A phenylalanine sits in a loop of a bacterial protein annotated as a putative pre-16S rRNA nuclease, with a proline and a leucine just before it. That greasy loop, together with neighboring strands and helices, was the site addressed by an antibody Fv. The structures and the effects of every swap described here were computed, and none was measured.

The target: MRILGLDLGSKTIGVAVSDPLGFTAQGLTTVRRTNKEKDIAEIKKFCDEYDAKVIVIGLPKNMNGTIGPSGEIAMAFGKVIEEELNVEVKFWDERLTTVAAHKAMLEADLSRNKRKKIVDKVASTYILQGYLDMISRK

The starting Fv: VH: EVQLVESGGGLVQPGGSLRLSCAASGFDFILYNIHWVRQAPGKGLEWVASINLLFRKIYYADSVKGRFTISADTSKNTAYLQMNSLRAEDTAVYYCARGDIFSPDHPSDYWGQGTLVTVSS VL: DIQMTQSPSSLSASVGDRVTITCRASQSFSYELAWYQQKPGKAPKLLIYSATTLQSGVPSRFSGSRSGTDFTLTISSLQPEDFATYYCQQDLGIFWTFGQGTKVEIK

A model of the two together, with the target as the first chain:
């Protein structure tokens, strides 16, 4: 059983999957959003392919920890996924996923523009890796 | 052009230490896993250690755990294998190889040429 | 324990022979399996990935197949340049496992 990670954007959904041993997140693809039914159908294809019963969704929060409009949209989408796909959805605070990635990029001495490109490319991977790291401590 | 170049091999006495380097070029180093694989004379390939550079996740084979340390300097595009408490059975050619963290269906097609480590009195 | 059991350990064959090498995975994990060729003094060269997909530039006489956790490399008509050692490899992401190797010798 593998775990999926989702980065919900306004125009795209970033998709990641756990490796077979659950140690690291692997980037999979970016789904272009069209409508709710098609977006859910695309996610279902990955759930079926990887036999995923758990989906981790990034949850944007305000710096004070409260849920804003983007977080409410993510939570609403997560409820639809649970109901339509019969999977367990976990939300992952996006503020919690960047520490190790920032450390690695600062060690690499990358320019701000290059760091932004890497973060944009791996956003769903950061979300899923944060969750995998948390469950490995238990 | 993708390249991986190992260096730092040589002759060392049992109980000694040696540090291997894997210099990488031609690709976005931080977006790959780096793997060390060794091959004793006349023997098969044995996986030694790996590092995921983006998240700094590190794993070792049981045969080297506690004695070897994998690390990387992403500003120099170089991975390292610090080998301590060396034993005769560590004598091998040491290869580095890369693995793409975004293409799980395509294993490593790029290996270095290897560096020989000889552990002998 | 994750293990790849490769057989045979060695074989002798003539040019033109059909050669078959097998690997068995010890557990039902991802089937990201690769086959490598290695000649003396050289790094391994990728032949097959994803169990069945031929790497670019590799001759079509090489093929891979899978049945459950059993994986097979076939050389349909052995050529002089195919005398080498062959390894299967399972890629579990950050963790790698190799078979013991199969030495193919000319007879």
């Amino acid at each position: 059983m593998r775990i999926l990670g989702l980065d919900l954007g306004s125009k795209t959904i970033g998709v990641a999957v756990s490796d077979p041993l659950g140690f690291t997140a692997q980037g999979l693809t970016t789904v272009r959003r069209t409508n709710k039914e098609k977006d859910i159908a695309e996610i279902k294809k990955f759930c079926d392919e990887y036999d995923a019963k758990v989906i981790v969704i990034g949850l944007p929060k305000n710096m004070n920890g409260t849920i804003g409009p983007s977080g409410e949209i993510a939570m609403a989408f997560g409820k639809v996924i649970e109901e339509e796909l019969n999977v367990e959805v976990k939300f992952w605070d996006e503020r919690l996923t960047t520490v190790a990635a920032h450390k690695a990029m600062l060690e690499a001495d990358l320019s701000r523009n290059k760091r932004k490109k890497i973060v944009d490319k791996v956003a769903s991977t950061y979300i899923l890796q944060g969750y995998l790291d948390m469950i490995s401590r238990k | 052009e993708v390249q991986l170049v190992e260096s730092g091999g040589g002759l060392v006495q049992p109980g000694g230490s040696l540090r291997l380097s894997c210099a990488a070029s031609g690709f976005d180093f931080i977006l790959y896993n780096i793997h060390w694989v060794r091959q004793a004379p006349g023997k098969g390939l044995e996986w030694v250690a790996s590092i995921n550079l983006l998240f700094r996740k590190i794993y070792y084979a049981d045969s080297v755990k506690g004695r070897f340390t994998i690390s990387a300097d992403t500003s120099k595009n170089t991975a390292y294998l610090q080998m301590n408490s060396l034993r005769a059975e560590d004598t091998a050619v040491y290869y580095c190889a890369r693995g793409d963290i975004f293409s799980p269906d395509h294993p490593s097609d790029y290996w270095g040429q290897g560096t020989l480590v000889t552990v002998s009195s | 324990d994750i293990q790849m059991t490769q057989s045979p350990s060695s074989l002798s064959a003539s040019v033109g022979d059909r050669v078959t090498i097998t690997c068995r995975a010890s557990q039902s994990f991802s089937y990201e399996l690769a086959w490598y060729q290695q000649k003396p003094g050289k790094a391994p060269k990728l032949l097959i990935y994803s169990a069945t997909t031929l790497q670019s530039g590799v001759p079509s006489r090489f093929s891979g197949s899978r049945s459950g956790t059993d994986f097979t490399l076939t050389i349909s008509s052995l050529q002089p340049e195919d005398f080498a050692t062959y390894y299967c490899q399972q890629d579990l992401g950050i963790f790698w496992t190799f078979g013991q190797g199969t030495k193919v010798e000319i007879k």

Numbering runs sequentially along each chain, with antibody residues marked VH or VL. At the start, VL covered the target's P20, L21 and F23, while VH CDR-H2 lay against the helix bearing V122, T125, Y126 and Q129. In CDR-H3, VH I101 made a backbone-to-backbone hydrogen bond with target G27. This design served as the first lead.

## Design 1: VL F29E+S30P

One would have expected the VL F29E+S30P variant to bind more weakly than the current lead. In CDR-L1, VL F29 had rested on target L21, whereas the glutamate hydrogen-bonded to the backbone of target M1. VL S30 had grazed target P20, and the proline only brushed target R2 and E49. The salt bridge from VH R56 to target E107 also disappeared. Losing hydrophobic cover for the loop may have hurt, though the two swaps were not tested separately.

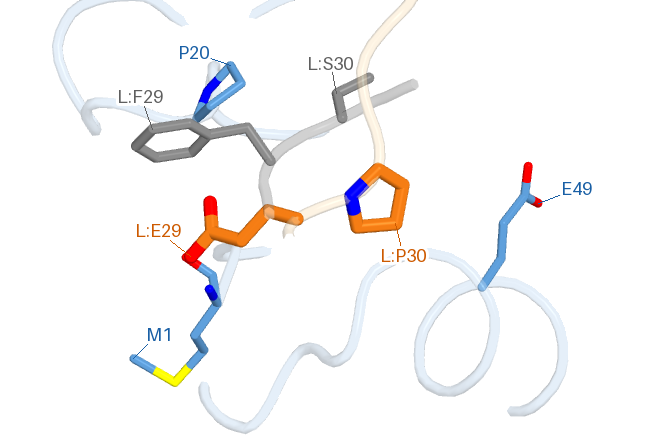
VL F29E+S30P near target M1, P20 and E49, with the old binder laid onto the new pose, old side chains in gray, new ones in orange and target residues in blue. In every panel, a dashed line is a polar contact in that particular model; only those that persist from model to model count as bonds in the text.

## Design 2: VL I94A

In this model, VL I94A appeared to leave the Fv far worse at binding. The CDR-L3 isoleucine had leaned against target F23, and with alanine there was no reliable pose. A lone methyl group probably offered the aromatic ring too little surface.

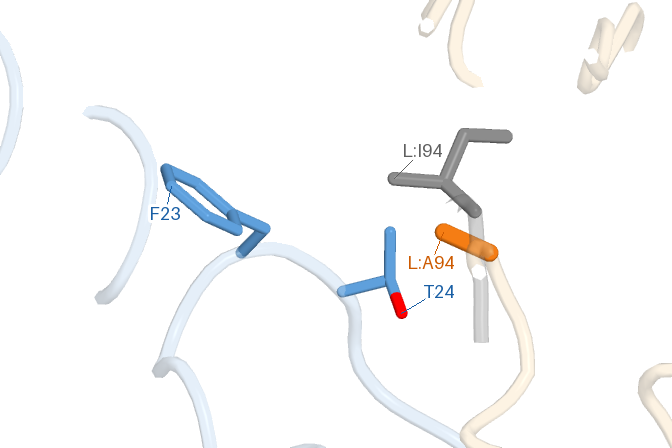
VL I94A with target F23 and T24.

## Design 3: VH D28Y

Next came VH D28Y, which diminished predicted binding. The CDR-H1 aspartate had just reached target K114, while the tyrosine lay against both L110 and K114. Meanwhile, VH I30 lost target A104 and VH L54 lost target V122. The ring's new contacts may not have repaid those losses and the removal of a negative charge beside a lysine.

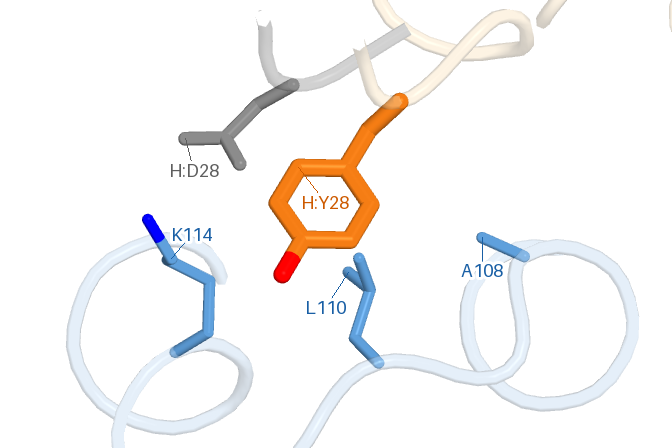
VH D28Y with target A108, L110 and K114.

## Design 4: VH L53K

The VH L53K variant was expected to bind less tightly than the current lead. This CDR-H2 leucine had no consistent target contact, and the lysine merely skimmed target A104. VH K57 picked up target F23, while VH L54 lost target V122. These small shifts did not clearly explain the decline.

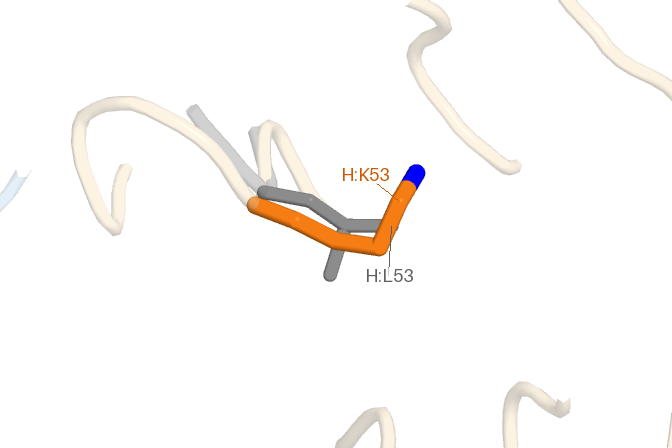
VH L53K, with no target residue close enough to be drawn.

## Design 5: VH N52R

As modelled, VH N52R left the Fv about as good a binder as before. The CDR-H2 asparagine had only grazed target T24. Arginine settled against it and hydrogen-bonded to target Q129 and the backbone of A25. CDR-H1 gained contacts on balance, but VH L54 lost target Y126 and VH F55 lost target Q129. Gains and losses plausibly cancelled, and the swap was not kept.

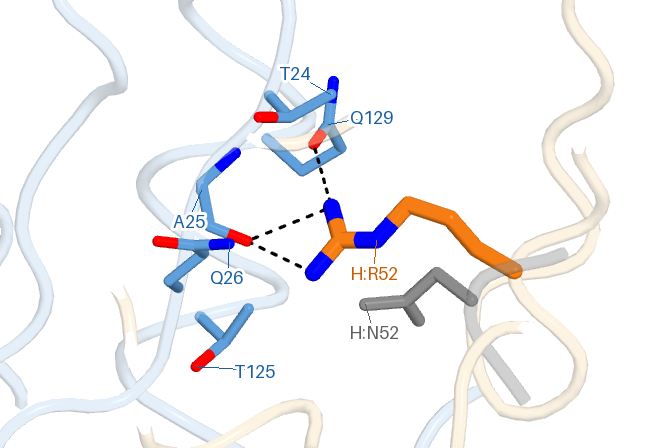
VH N52R with target T24, A25, Q26, T125 and Q129.

## Design 6: VH L54K

With VH L54K, predicted binding fell sharply. The CDR-H2 leucine had nestled against target V122 and Y126, and the lysine variant could not be placed with confidence. Burying a charge against that largely nonpolar helix surface would probably be costly.

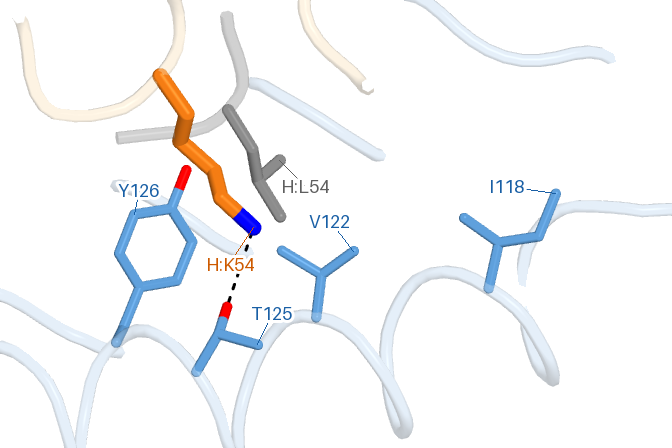
VH L54K with target I118, V122, T125 and Y126.

## Design 7: VH L54I + VL L92I

One would have expected VH L54I + VL L92I to bind far more weakly than the current lead. VH L54 had met target V122 and Y126, and VL L92, in CDR-L3, had covered target P20 and L21. With both changed, no dependable pose emerged. Isoleucine is as greasy as leucine but branches closer to the backbone, so shape may have mattered at either position or both.

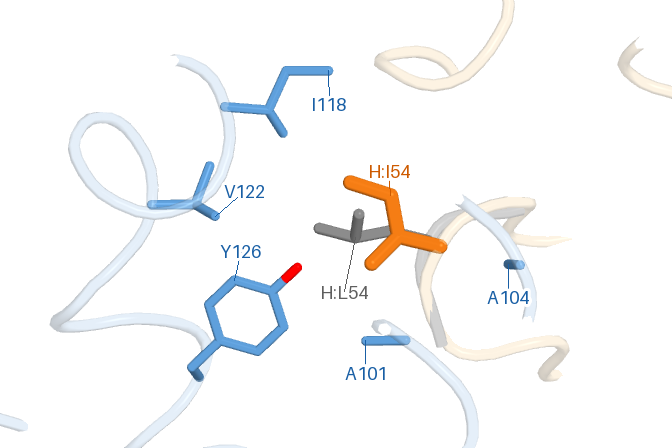
VH L54I with target A101, A104, I118, V122 and Y126.

## Design 8: VL I94W

In the model, VL I94W made the Fv a much poorer binder. Where isoleucine had fitted against target F23, tryptophan gave no trustworthy pose. Taken with the alanine result, this suggested a space suited to a medium-sized side chain.

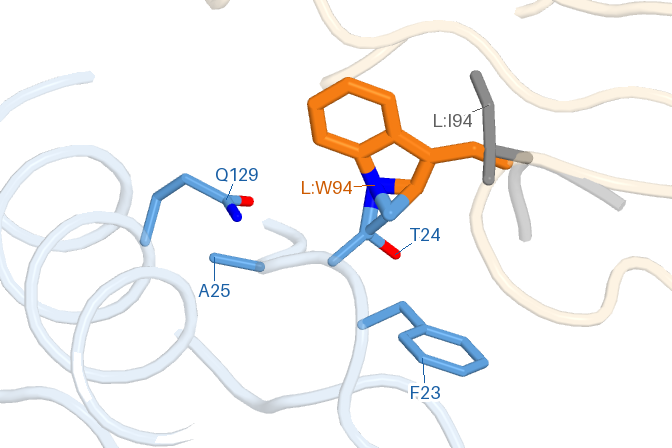
VL I94W with target F23, T24, A25 and Q129.

## Design 9: VH D105R

The next swap was VH D105R, and it enhanced predicted binding. The CDR-H3 aspartate had made no lasting target contact. Arginine lay along target L28 and formed a salt bridge with target E49, so the longer reach and reversed charge probably both helped. VH L54 traded target V122 for A101, and VL I2 and L92 let go of target L21. This design became the current lead.

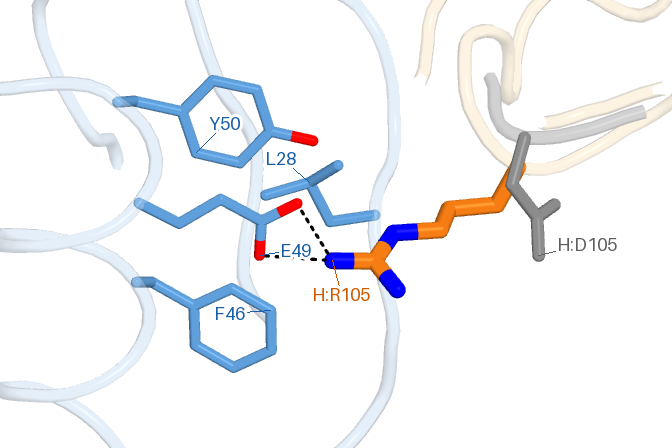
VH D105R with target L28, F46, E49 and Y50, the old binder laid onto the new pose.

## Design 10: VH K57Y + VL F95W

The VH K57Y + VL F95W variant was expected to bind much more weakly than the current lead. In CDR-H2, VH K57 had touched target F23 and T24 and formed a salt bridge with D133. Tyrosine instead leaned on target Q129 and offered D133 a hydrogen bond. In CDR-L3, the tryptophan met target L21 just as VL F95 had. The lost charge pair was a plausible cause, but the bulkier VL ring could not be ruled out.

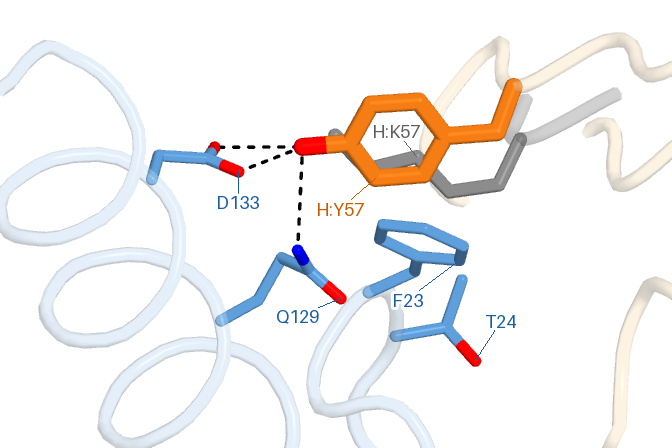
VH K57Y with target F23, T24, Q129 and D133.

## Design 11: VH G99R+F102L

In this model, VH G99R+F102L appeared to make the Fv better at binding. Both positions lie in CDR-H3. The glycine had no steady partner, and the arginine only brushed target Q26. VH F102 had touched target G27, K121 and V122, whereas leucine sat against I118 and K121 and made a backbone hydrogen bond to K121.

The pose shifted too, bringing VH D28 onto target L110 and moving VH I30 from target M105 to A108. A reshaped CDR-H3 may have seated the Fv better, though neither swap could be credited alone. Both joined the current lead.

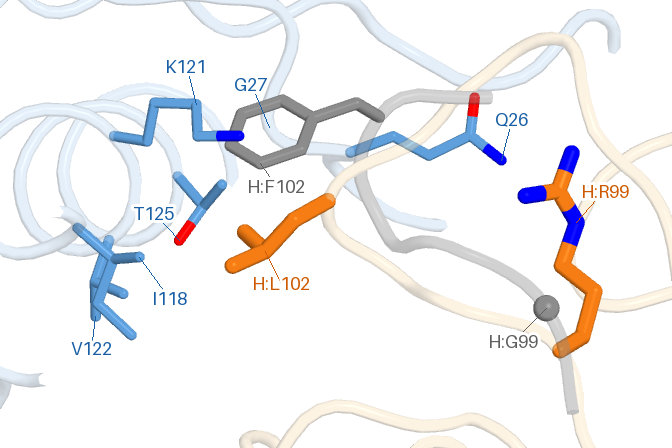
VH G99R+F102L with target Q26, G27, I118, K121, V122 and T125.

## Design 12: VH I30L+F55H

Then came VH I30L+F55H, which strengthened predicted binding. In CDR-H1, VH I30 had touched target A108, and leucine reached M105 as well. In CDR-H2, histidine kept the phenylalanine's contacts with target T125, Y126 and Q129 and added a hydrogen bond to T125. A polar ring seemed well suited to that partly polar surface.

Next door, VH L54 regained target V122 and made a backbone hydrogen bond to Y126, while VH L102 lost target I118. The pair was carried forward, with their separate contributions unknown.

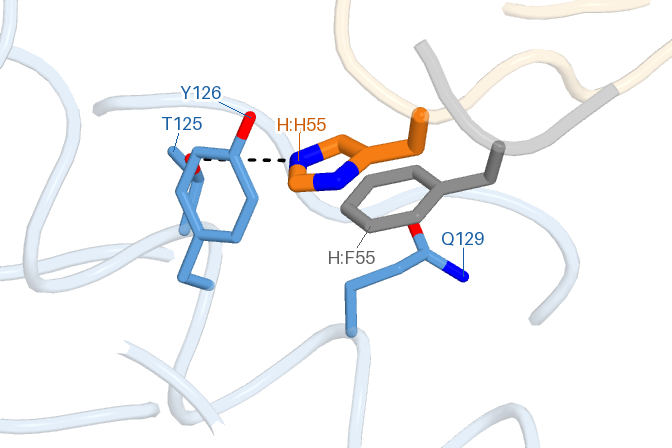
VH F55H with target T125, Y126 and Q129.

## Design 13: VL I94V

One would have expected the VL I94V variant to bind about as tightly as the current lead. Valine preserved the isoleucine's contacts with target F23 and T24. Although tested on a later lead than alanine and tryptophan, it fitted the idea that a medium, branched side chain suited this spot. Isoleucine stayed.

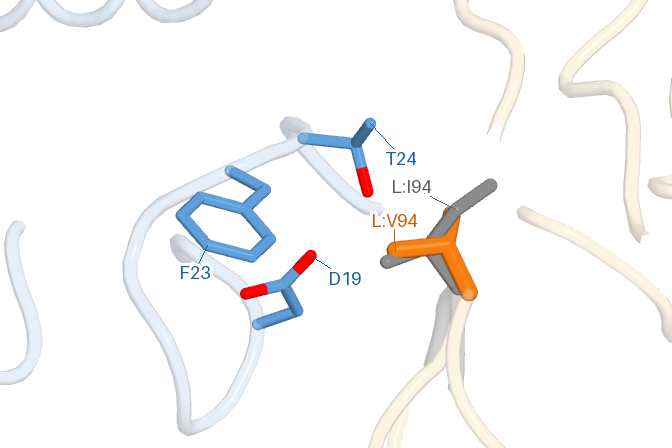
VL I94V with target D19, F23 and T24.

## Design 14: VH L102I

As modelled, VH L102I left the Fv worse at binding. Both side chains rested against target K121, but with isoleucine, VH Y59 lost target F23 as VH K57 gained it, and VH R105 no longer lay snugly against target E49. Branching nearer the backbone may have nudged CDR-H3, and leucine was retained.

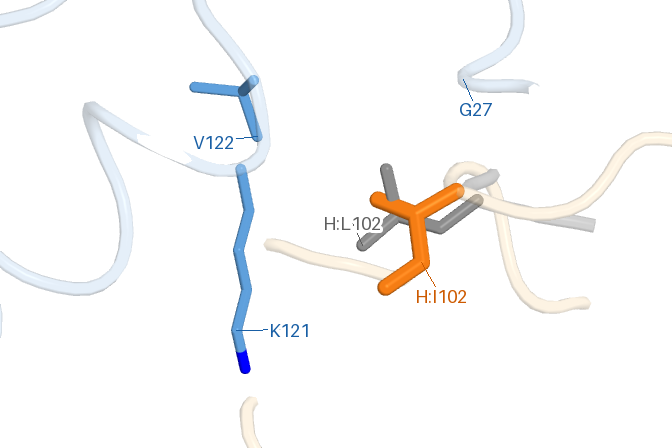
VH L102I with target G27, K121 and V122.

## What the predictions favor

The best design was design 12, carrying VH I30L+F55H+G99R+F102L+D105R and an unchanged VL. Its modelled interface was confident, and it was predicted to bind far better than the start.

The final Fv: VH: EVQLVESGGGLVQPGGSLRLSCAASGFDFLLYNIHWVRQAPGKGLEWVASINLLHRKIYYADSVKGRFTISADTSKNTAYLQMNSLRAEDTAVYYCARRDILSPRHPSDYWGQGTLVTVSS VL: DIQMTQSPSSLSASVGDRVTITCRASQSFSYELAWYQQKPGKAPKLLIYSATTLQSGVPSRFSGSRSGTDFTLTISSLQPEDFATYYCQQDLGIFWTFGQGTKVEIK

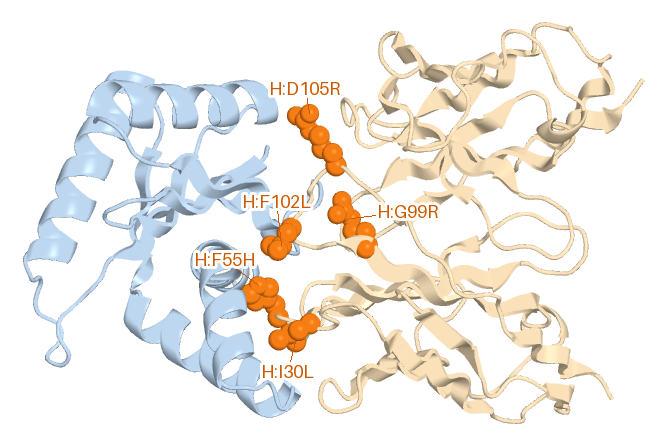
The whole final complex, with the target in pale blue, the binder in pale orange and side chains that differ from the start as orange spheres.

The predictions favored hydrophobic cover for the target's P20, L21 and F23, supplied by VL F29, L92, I94 and F95 and by VH Y59. VL position 94 called for a medium side chain such as isoleucine or valine. On the helices, the favored design placed VH L54 against target V122 and Y126, VH H55 at T125, VH L30 on M105 and A108, and VH L102 on K121. It also kept the backbone hydrogen bond between VH I101 and target G27.

Around that core, the predictions favored complementary charges, most clearly VH R105 opposite target E49. The final model also paired VH K57 with target D133, VH D28 with target K114, and VL E32 with target R2.

The swaps to avoid, by these predictions, were alanine or tryptophan at VL 94, lysine at VH 53 or 54, tyrosine at VH 28 and isoleucine at VH 102. VL F29E+S30P, VH L54I + VL L92I and VH K57Y + VL F95W were disfavored as pairs. On this target, even trading leucine for isoleucine could weaken predicted binding.